# Side-chain replacements in a minibinder for an ASCH domain-containing protein

The target is an ASCH domain-containing protein from Fibrobacteraceae.

Target sequence: MKTLTLSLKKQWFDKIKSGEKKEEYRENSEYWQRRLYRSMDANDAEFKNFDRLVFTLGYPNAGDKERRLVFKNPRIRIGTGRPEWGAEPGKQYFVITWED

Starting binder sequence: SLEEVALELMRQQGLTSPKFQMNVYNSIYKSRKAGMTEEEVREKMVKRILRQAARKRARAAGMSPEEVKAAAAAAAGEDDDDDDDDQ

Modelled complex:
């Protein structure tokens, strides 16, 4: 089982918990490229496959379920995001979606 | 949209990597920010994709770096010096 764990500020954690926010955004930085692509080859990199997505509020102790949201089958795509969910208009992101 | 046209062209050319997709979409975004017209952005985008498809074929055929560069130029006409900072 492969898990993608992402930390969130409270604002976005709460919106995801409520079901309002349906996707999460990460910058096209070297850090995220290394985290999300299978390799760093310029032309043939596919996304890693994850079975589970965990959002955390900060860095909670193990067993702190109040500060964790667990989802199934995250998908990653390239796209713009919604400004009301923290995206800069027109900017391209790694867009992460999930199933319940 | 230009992004939809680009995605379809990339698909037709066998260029399915999300990393290349990000390269193309960011190029469109940056070109618009730089003030290029939509027609200029479209032409630049198409050439970028066709050159990449030619490079992929040439590399798969075992061609040298010089032959790969020549194949890209043949596919999209004259080279644009600002296109090849990503390999």

All structures and binding outcomes here are computed predictions, and none has been measured.

## 1. P18V

The replacement is P18V, and the binder's predicted hold on the target becomes much looser. P18, in the binder's second helix, rests against target loop residues Y37, E46 and F47. With valine there, no reliable bound arrangement emerges. Proline offers a compact ring that suits aromatic neighbours, and it also restricts the backbone. Valine is similarly small and nonpolar, so the loss may reflect proline's shape or rigidity. The starting sequence remains the working design.

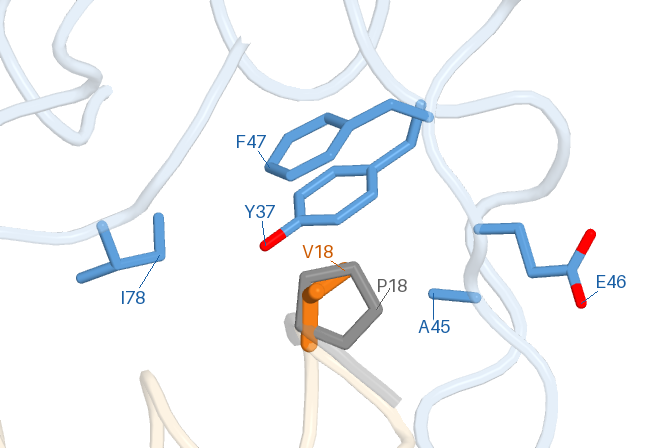
P18V near target Y37, A45, E46, F47 and I78, with the old side chain in gray, the new one in orange and target residues in blue. Only one of the repeated predictions is pictured each time, with dashes for its possible hydrogen bonds; the discussion ignores those that don't recur across predictions.

## 2. Y29W

Should Y29W be adopted here, the target is predicted to be held much more weakly. Y29, farther along the binder's second helix, lies against target loop residues G90 and K91. The tryptophan variant cannot be placed on the target with confidence. One possible reading is that the larger ring is hard to accommodate as this binder currently sits. Y29 stays.

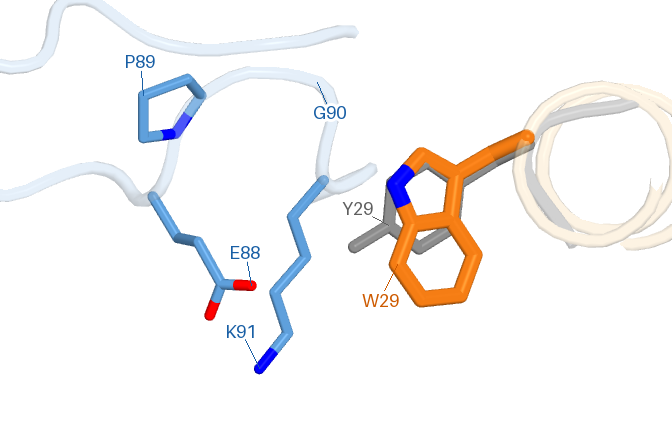
Y29W near target E88, P89, G90 and K91, with the variant superimposed on the earlier design's pose.

## 3. E3D

The E3D variant is predicted to bind more strongly than the working design. In the binder's first helix, E3 only grazes target Q92, whereas D3 forms a hydrogen bond with it. Aspartate keeps the negative charge on a side chain one carbon shorter, which seems to place the carboxylate better for the glutamine amide. Binder Q21 loses its contact with target I78, and binder Y29 its contact with target G90, but the balance is favorable. E3D enters the working design.

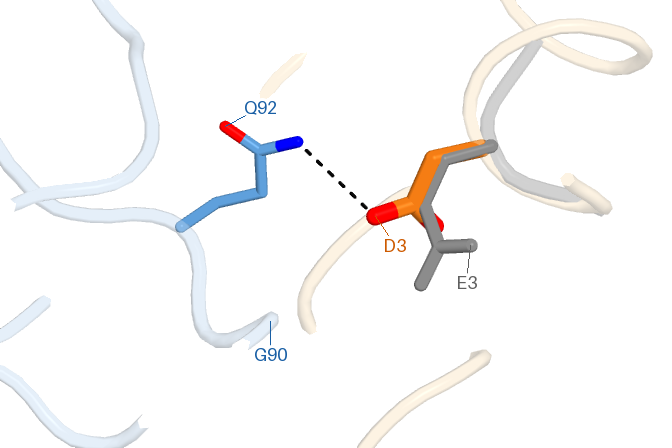
E3D near target G90 and Q92, with the old binder superimposed on the new pose.

## 4. Y29W with D3 present

Y29W renders this binder far less potent at binding the target, according to the prediction. In the working design, Y29 now hydrogen-bonds to target E88 and lies against E88 and K91. Tryptophan removes the hydroxyl available for that bond and adds bulk, and again no dependable complex results. D3 alone is evidently not enough to make the larger ring acceptable, and Y29 is kept.

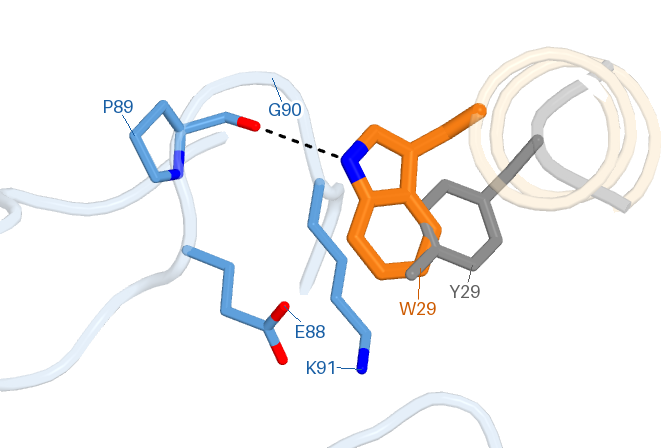
Y29W near target E88, P89, G90 and K91.

## 5. N26T

In variant N26T, predicted target binding is greatly enhanced. N26, in the binder's second helix, makes only glancing contact with target loop residue N28, while T26 forms a hydrogen bond to it. Threonine carries its hydroxyl close to the backbone and has few conformations available, so it plausibly presents a well-placed partner to the target amide at little cost in flexibility. The working design now carries E3D/N26T.

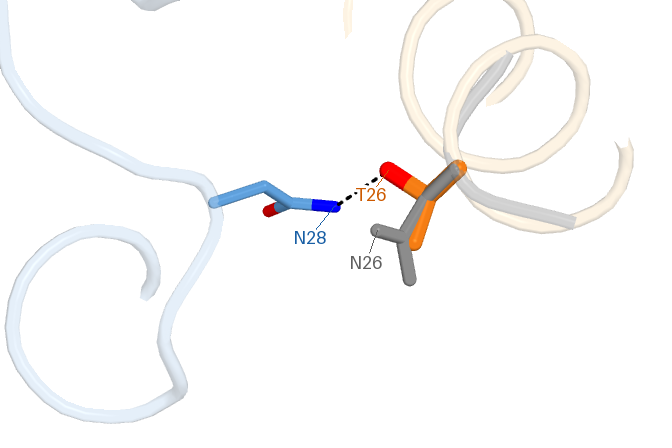
N26T beside target N28.

## 6. S17R

With S17R, the predicted hold on the target is much looser. S17 sits in the binder loop just before the second helix, where it hydrogen-bonds to the backbone of target N43, D44 and A45 and touches D44. The arginine variant has no trustworthy bound structure.

A positive charge near D44 might look attractive, but backbone bonds require a close approach. A small hydroxyl can tuck against the target loop in a way that a long arginine probably cannot. S17 is retained.

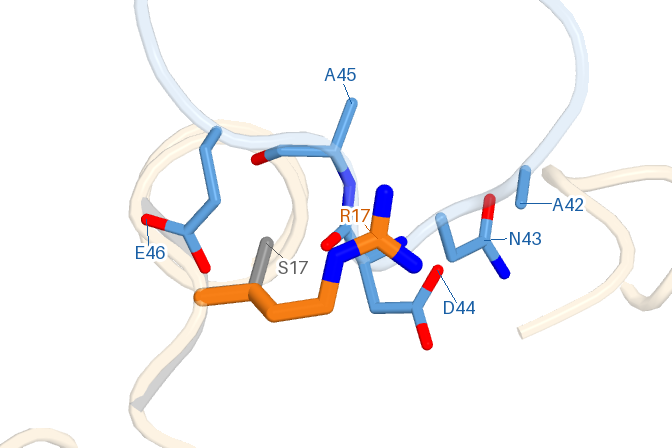
S17R near target A42, N43, D44, A45 and E46, with the variant superimposed on the earlier design's pose.

## 7. Y29W with D3 and T26 present

If Y29W is adopted now, the target is expected to be held more tightly. Y29 hydrogen-bonds to target E88 and rests against E88 and K91. W29 gives up that bond but spreads across E88, G90 and K91. Its broad ring is well suited to covering exposed backbone at a glycine and the nonpolar stems of charged side chains. Elsewhere, binder S17 gains a bond to the backbone of target A42 and a contact with N43, and binder K19 settles against target M40.

This sequence differs from variant 4 only by N26T. We can infer that T26, about one helical turn away, steadies the binder in a position where tryptophan fits. A replacement's value can therefore depend on its neighbours. The working design becomes E3D/N26T/Y29W.

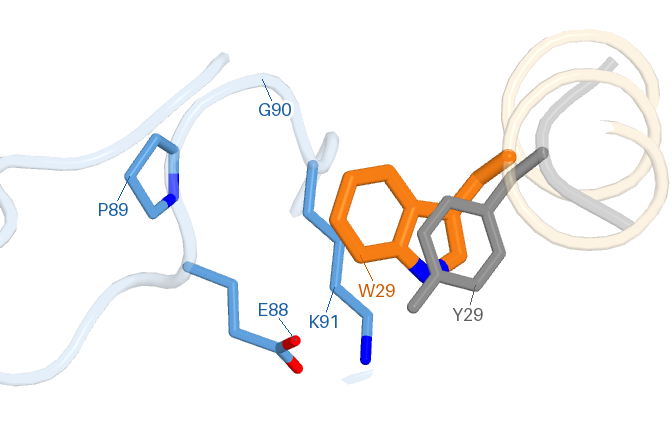
Y29W alongside target E88, P89, G90 and K91.

## 8. D3E

The D3E variant appears, in the prediction, to bind much less strongly than the working design. Binder D3 hydrogen-bonds to target Q92, but the restored glutamate makes no lasting contact with the target. Bonds from binder S17 to the backbone of target A45, and from binder Q52 to target N43, also disappear. Since the charge is unchanged, side-chain length is the likely cause, and the distant losses suggest that D3 helps position the whole binder. D3 stays.

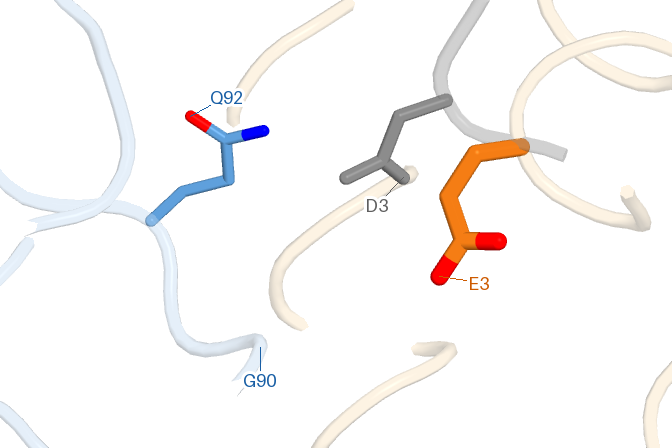
D3E near target G90 and Q92.

## 9. K19R

K19R makes the binder less potent in predicted binding. K19, early in the binder's second helix, lies against target Y37, M40, A42 and A45 and hydrogen-bonds to the M40 backbone. Arginine keeps all of this and adds a bond to Q33 in a target helix.

However, binder S17 loses its contact with target N43 and its bond to the A45 backbone, and binder Q52 loses its bond to N43. The bulkier tip may displace the neighbouring interactions, costing more than the new bond supplies. K19 remains.

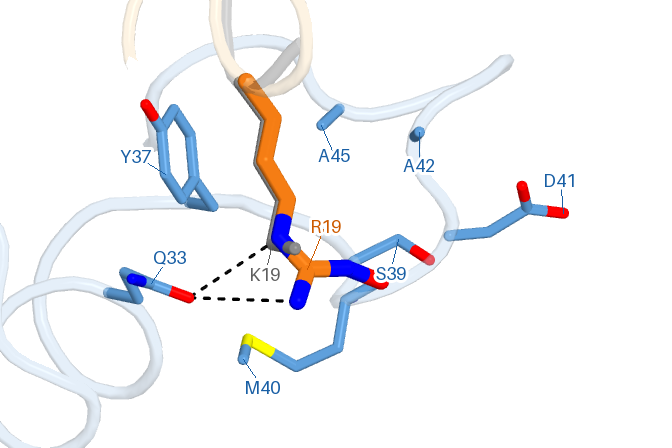
K19R among target Q33, Y37, S39, M40, D41, A42 and A45.

## 10. T16K

For variant T16K, computed target binding is diminished. Neither threonine nor lysine at this binder loop position touches the target consistently. The adjacent S17 exchanges its contact with target N43 for one with D44. This hints at an indirect effect on the loop, though the contacts do not clearly explain the decline. T16 is kept.

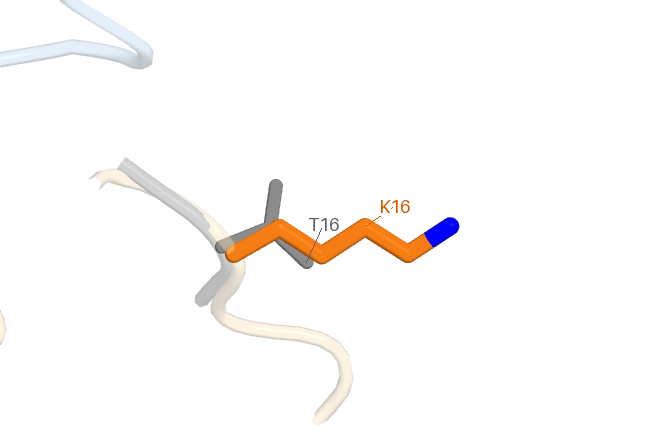
T16K, with no target residue close enough to be drawn.

## 11. M63K

The replacement is M63K, and the predicted hold is about the same, neither tighter nor looser. Position 63 lies in a binder loop and makes no persistent target contact with either side chain. Exchanging a nonpolar residue for a charged one seems to matter little this far from the target. The working design keeps M63.

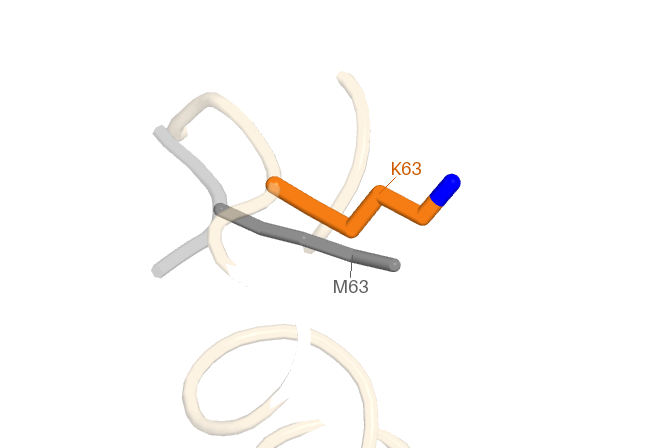
M63K, with no target residue near enough to be shown.

## 12. Q52S

Should Q52S be adopted, the target is expected to be held more weakly. Q52 extends from the binder's third helix to hydrogen-bond with target N43, while S52 has no stable contact. Serine can also form hydrogen bonds, but it is probably too short to span this gap. Compare binder position 17, where serine sits close to the same target loop: the useful length depends on the distance to be covered. Q52 stays.

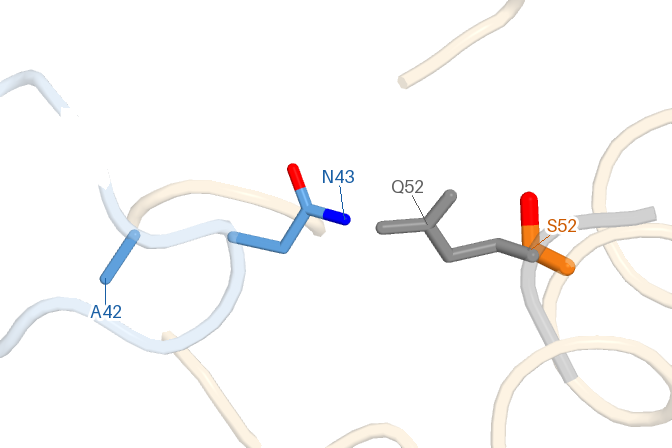
Q52S near target A42 and N43.

## 13. K19L

The K19L variant is modelled as binding less strongly than the working design. Leucine preserves lysine's contacts with target Y37, M40 and A45 and adds Q33, but loses A42 and the hydrogen bond to the M40 backbone. New bonds join the backbones of binder L19 and P18 to target Y37, and binder N23 to target Q33, yet they do not compensate.

Taken with K19R, this suggests that the site prefers lysine's combination of a slender nonpolar stem and a small charged tip. Leucine lacks the tip, and arginine enlarges it. K19 is retained.

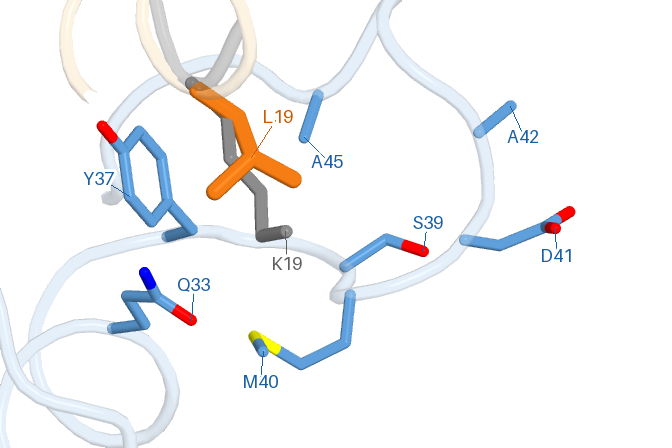
K19L among target Q33, Y37, S39, M40, D41, A42 and A45.

## 14. M22H

M22H leaves the binder far less potent in predicted binding. M22, in the binder's second helix, nestles among target strand residues I78, Y93 and F94 and loop residues N28 and Q92. Histidine touches the same residues and adds a hydrogen bond to the Q92 backbone, so the contacts alone do not account for the drop. A likely explanation is that flexible, nonpolar methionine conforms to this largely hydrophobic site, whereas a rigid polar ring fits poorly and is costly to remove from water. M22 stays.

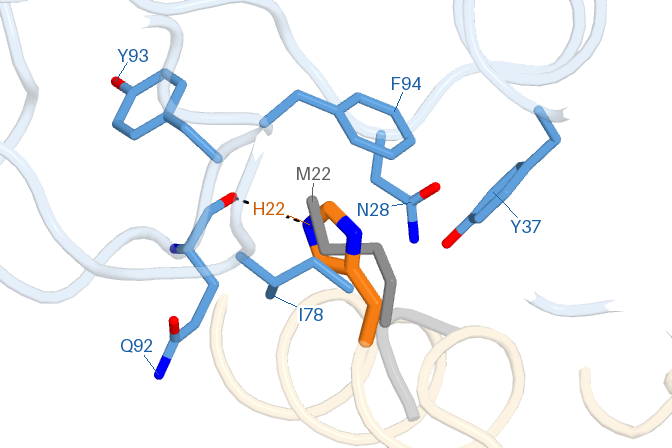
M22H among target N28, Y37, I78, Q92, Y93 and F94.

## 15. Y25I

In variant Y25I, predicted binding is greatly diminished. Y25, one turn beyond M22 on the same binder helix, rests on target I78 and Q92. With isoleucine, the binder finds no well-defined position on the target. Hydrophobicity alone appears insufficient, since a short, branched side chain cannot reproduce the reach and flat face of tyrosine. Y25 is kept.

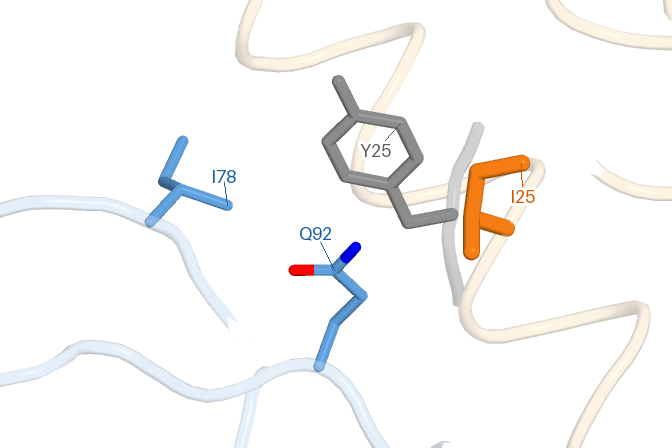
Y25I near target I78 and Q92.

## 16. D3R

With D3R, the computed hold on the target is much looser. Like D3, binder R3 hydrogen-bonds to target Q92, and it also bonds to the backbone of I78. These contacts do not explain the loss. Arginine reverses the charge and greatly lengthens the side chain, and because glutamate also fares worse than aspartate, the position seems to favor a short residue. D3 remains.

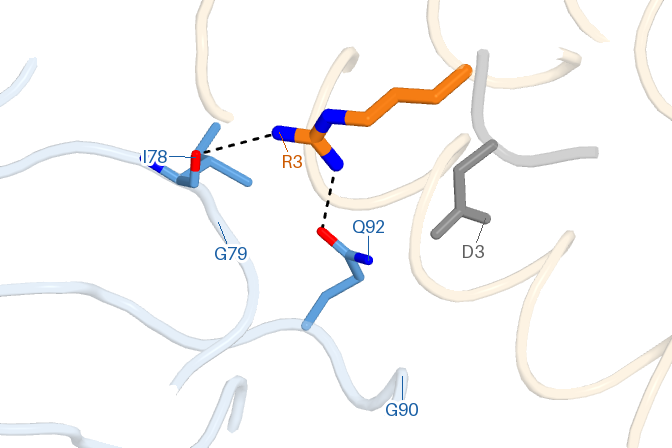
D3R near target I78, G79, G90 and Q92.

## The resulting design

The best design overall is variant 7, carrying E3D/N26T/Y29W. It is predicted to bind much more strongly than the starting design, with a confidently modelled interface.

Final binder sequence: SLDEVALELMRQQGLTSPKFQMNVYTSIWKSRKAGMTEEEVREKMVKRILRQAARKRARAAGMSPEEVKAAAAAAAGEDDDDDDDDQ

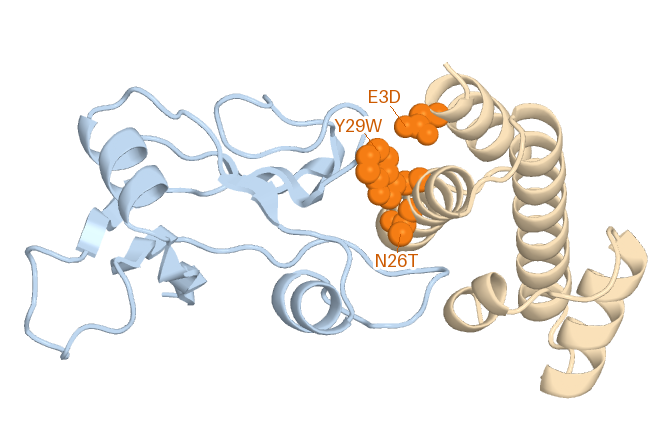
The whole final complex, with the target in pale blue, the binder in pale orange and the side chains that differ from the start as orange spheres.

## What this target wants from a binder

The predictions favor an interface carried mainly by the binder's second helix. At its start, proline at 18 meets target Y37, A45, E46 and F47, and lysine at 19 lies along Y37, M40, A42 and A45 while bonding to the M40 backbone. In the middle, flexible methionine at 22 and aromatic tyrosine at 25 cover the patch around target I78 and Q92. Threonine at 26 bonds to target N28, as does binder N23, which was not varied. Tryptophan at 29 covers target E88, G90 and K91, but is favored only in the design that already has T26.

Around this helix, the predictions favor polar side chains of matching length: a short aspartate at 3 for target Q92, a small serine at 17 for the backbone of target A42 and A45, and a longer glutamine at 52 for target N43.

They disfavor longer side chains at 3 and 17, a shorter one at 52, a polar ring at 22, and branched aliphatic substitutes at 18, 19 and 25. Arginine at 19 and lysine at 16 also lower predicted binding, while lysine at 63 makes little difference. An added hydrogen bond is not enough reason to accept a replacement, since the predictions reward it only when the side chain also suits its surroundings.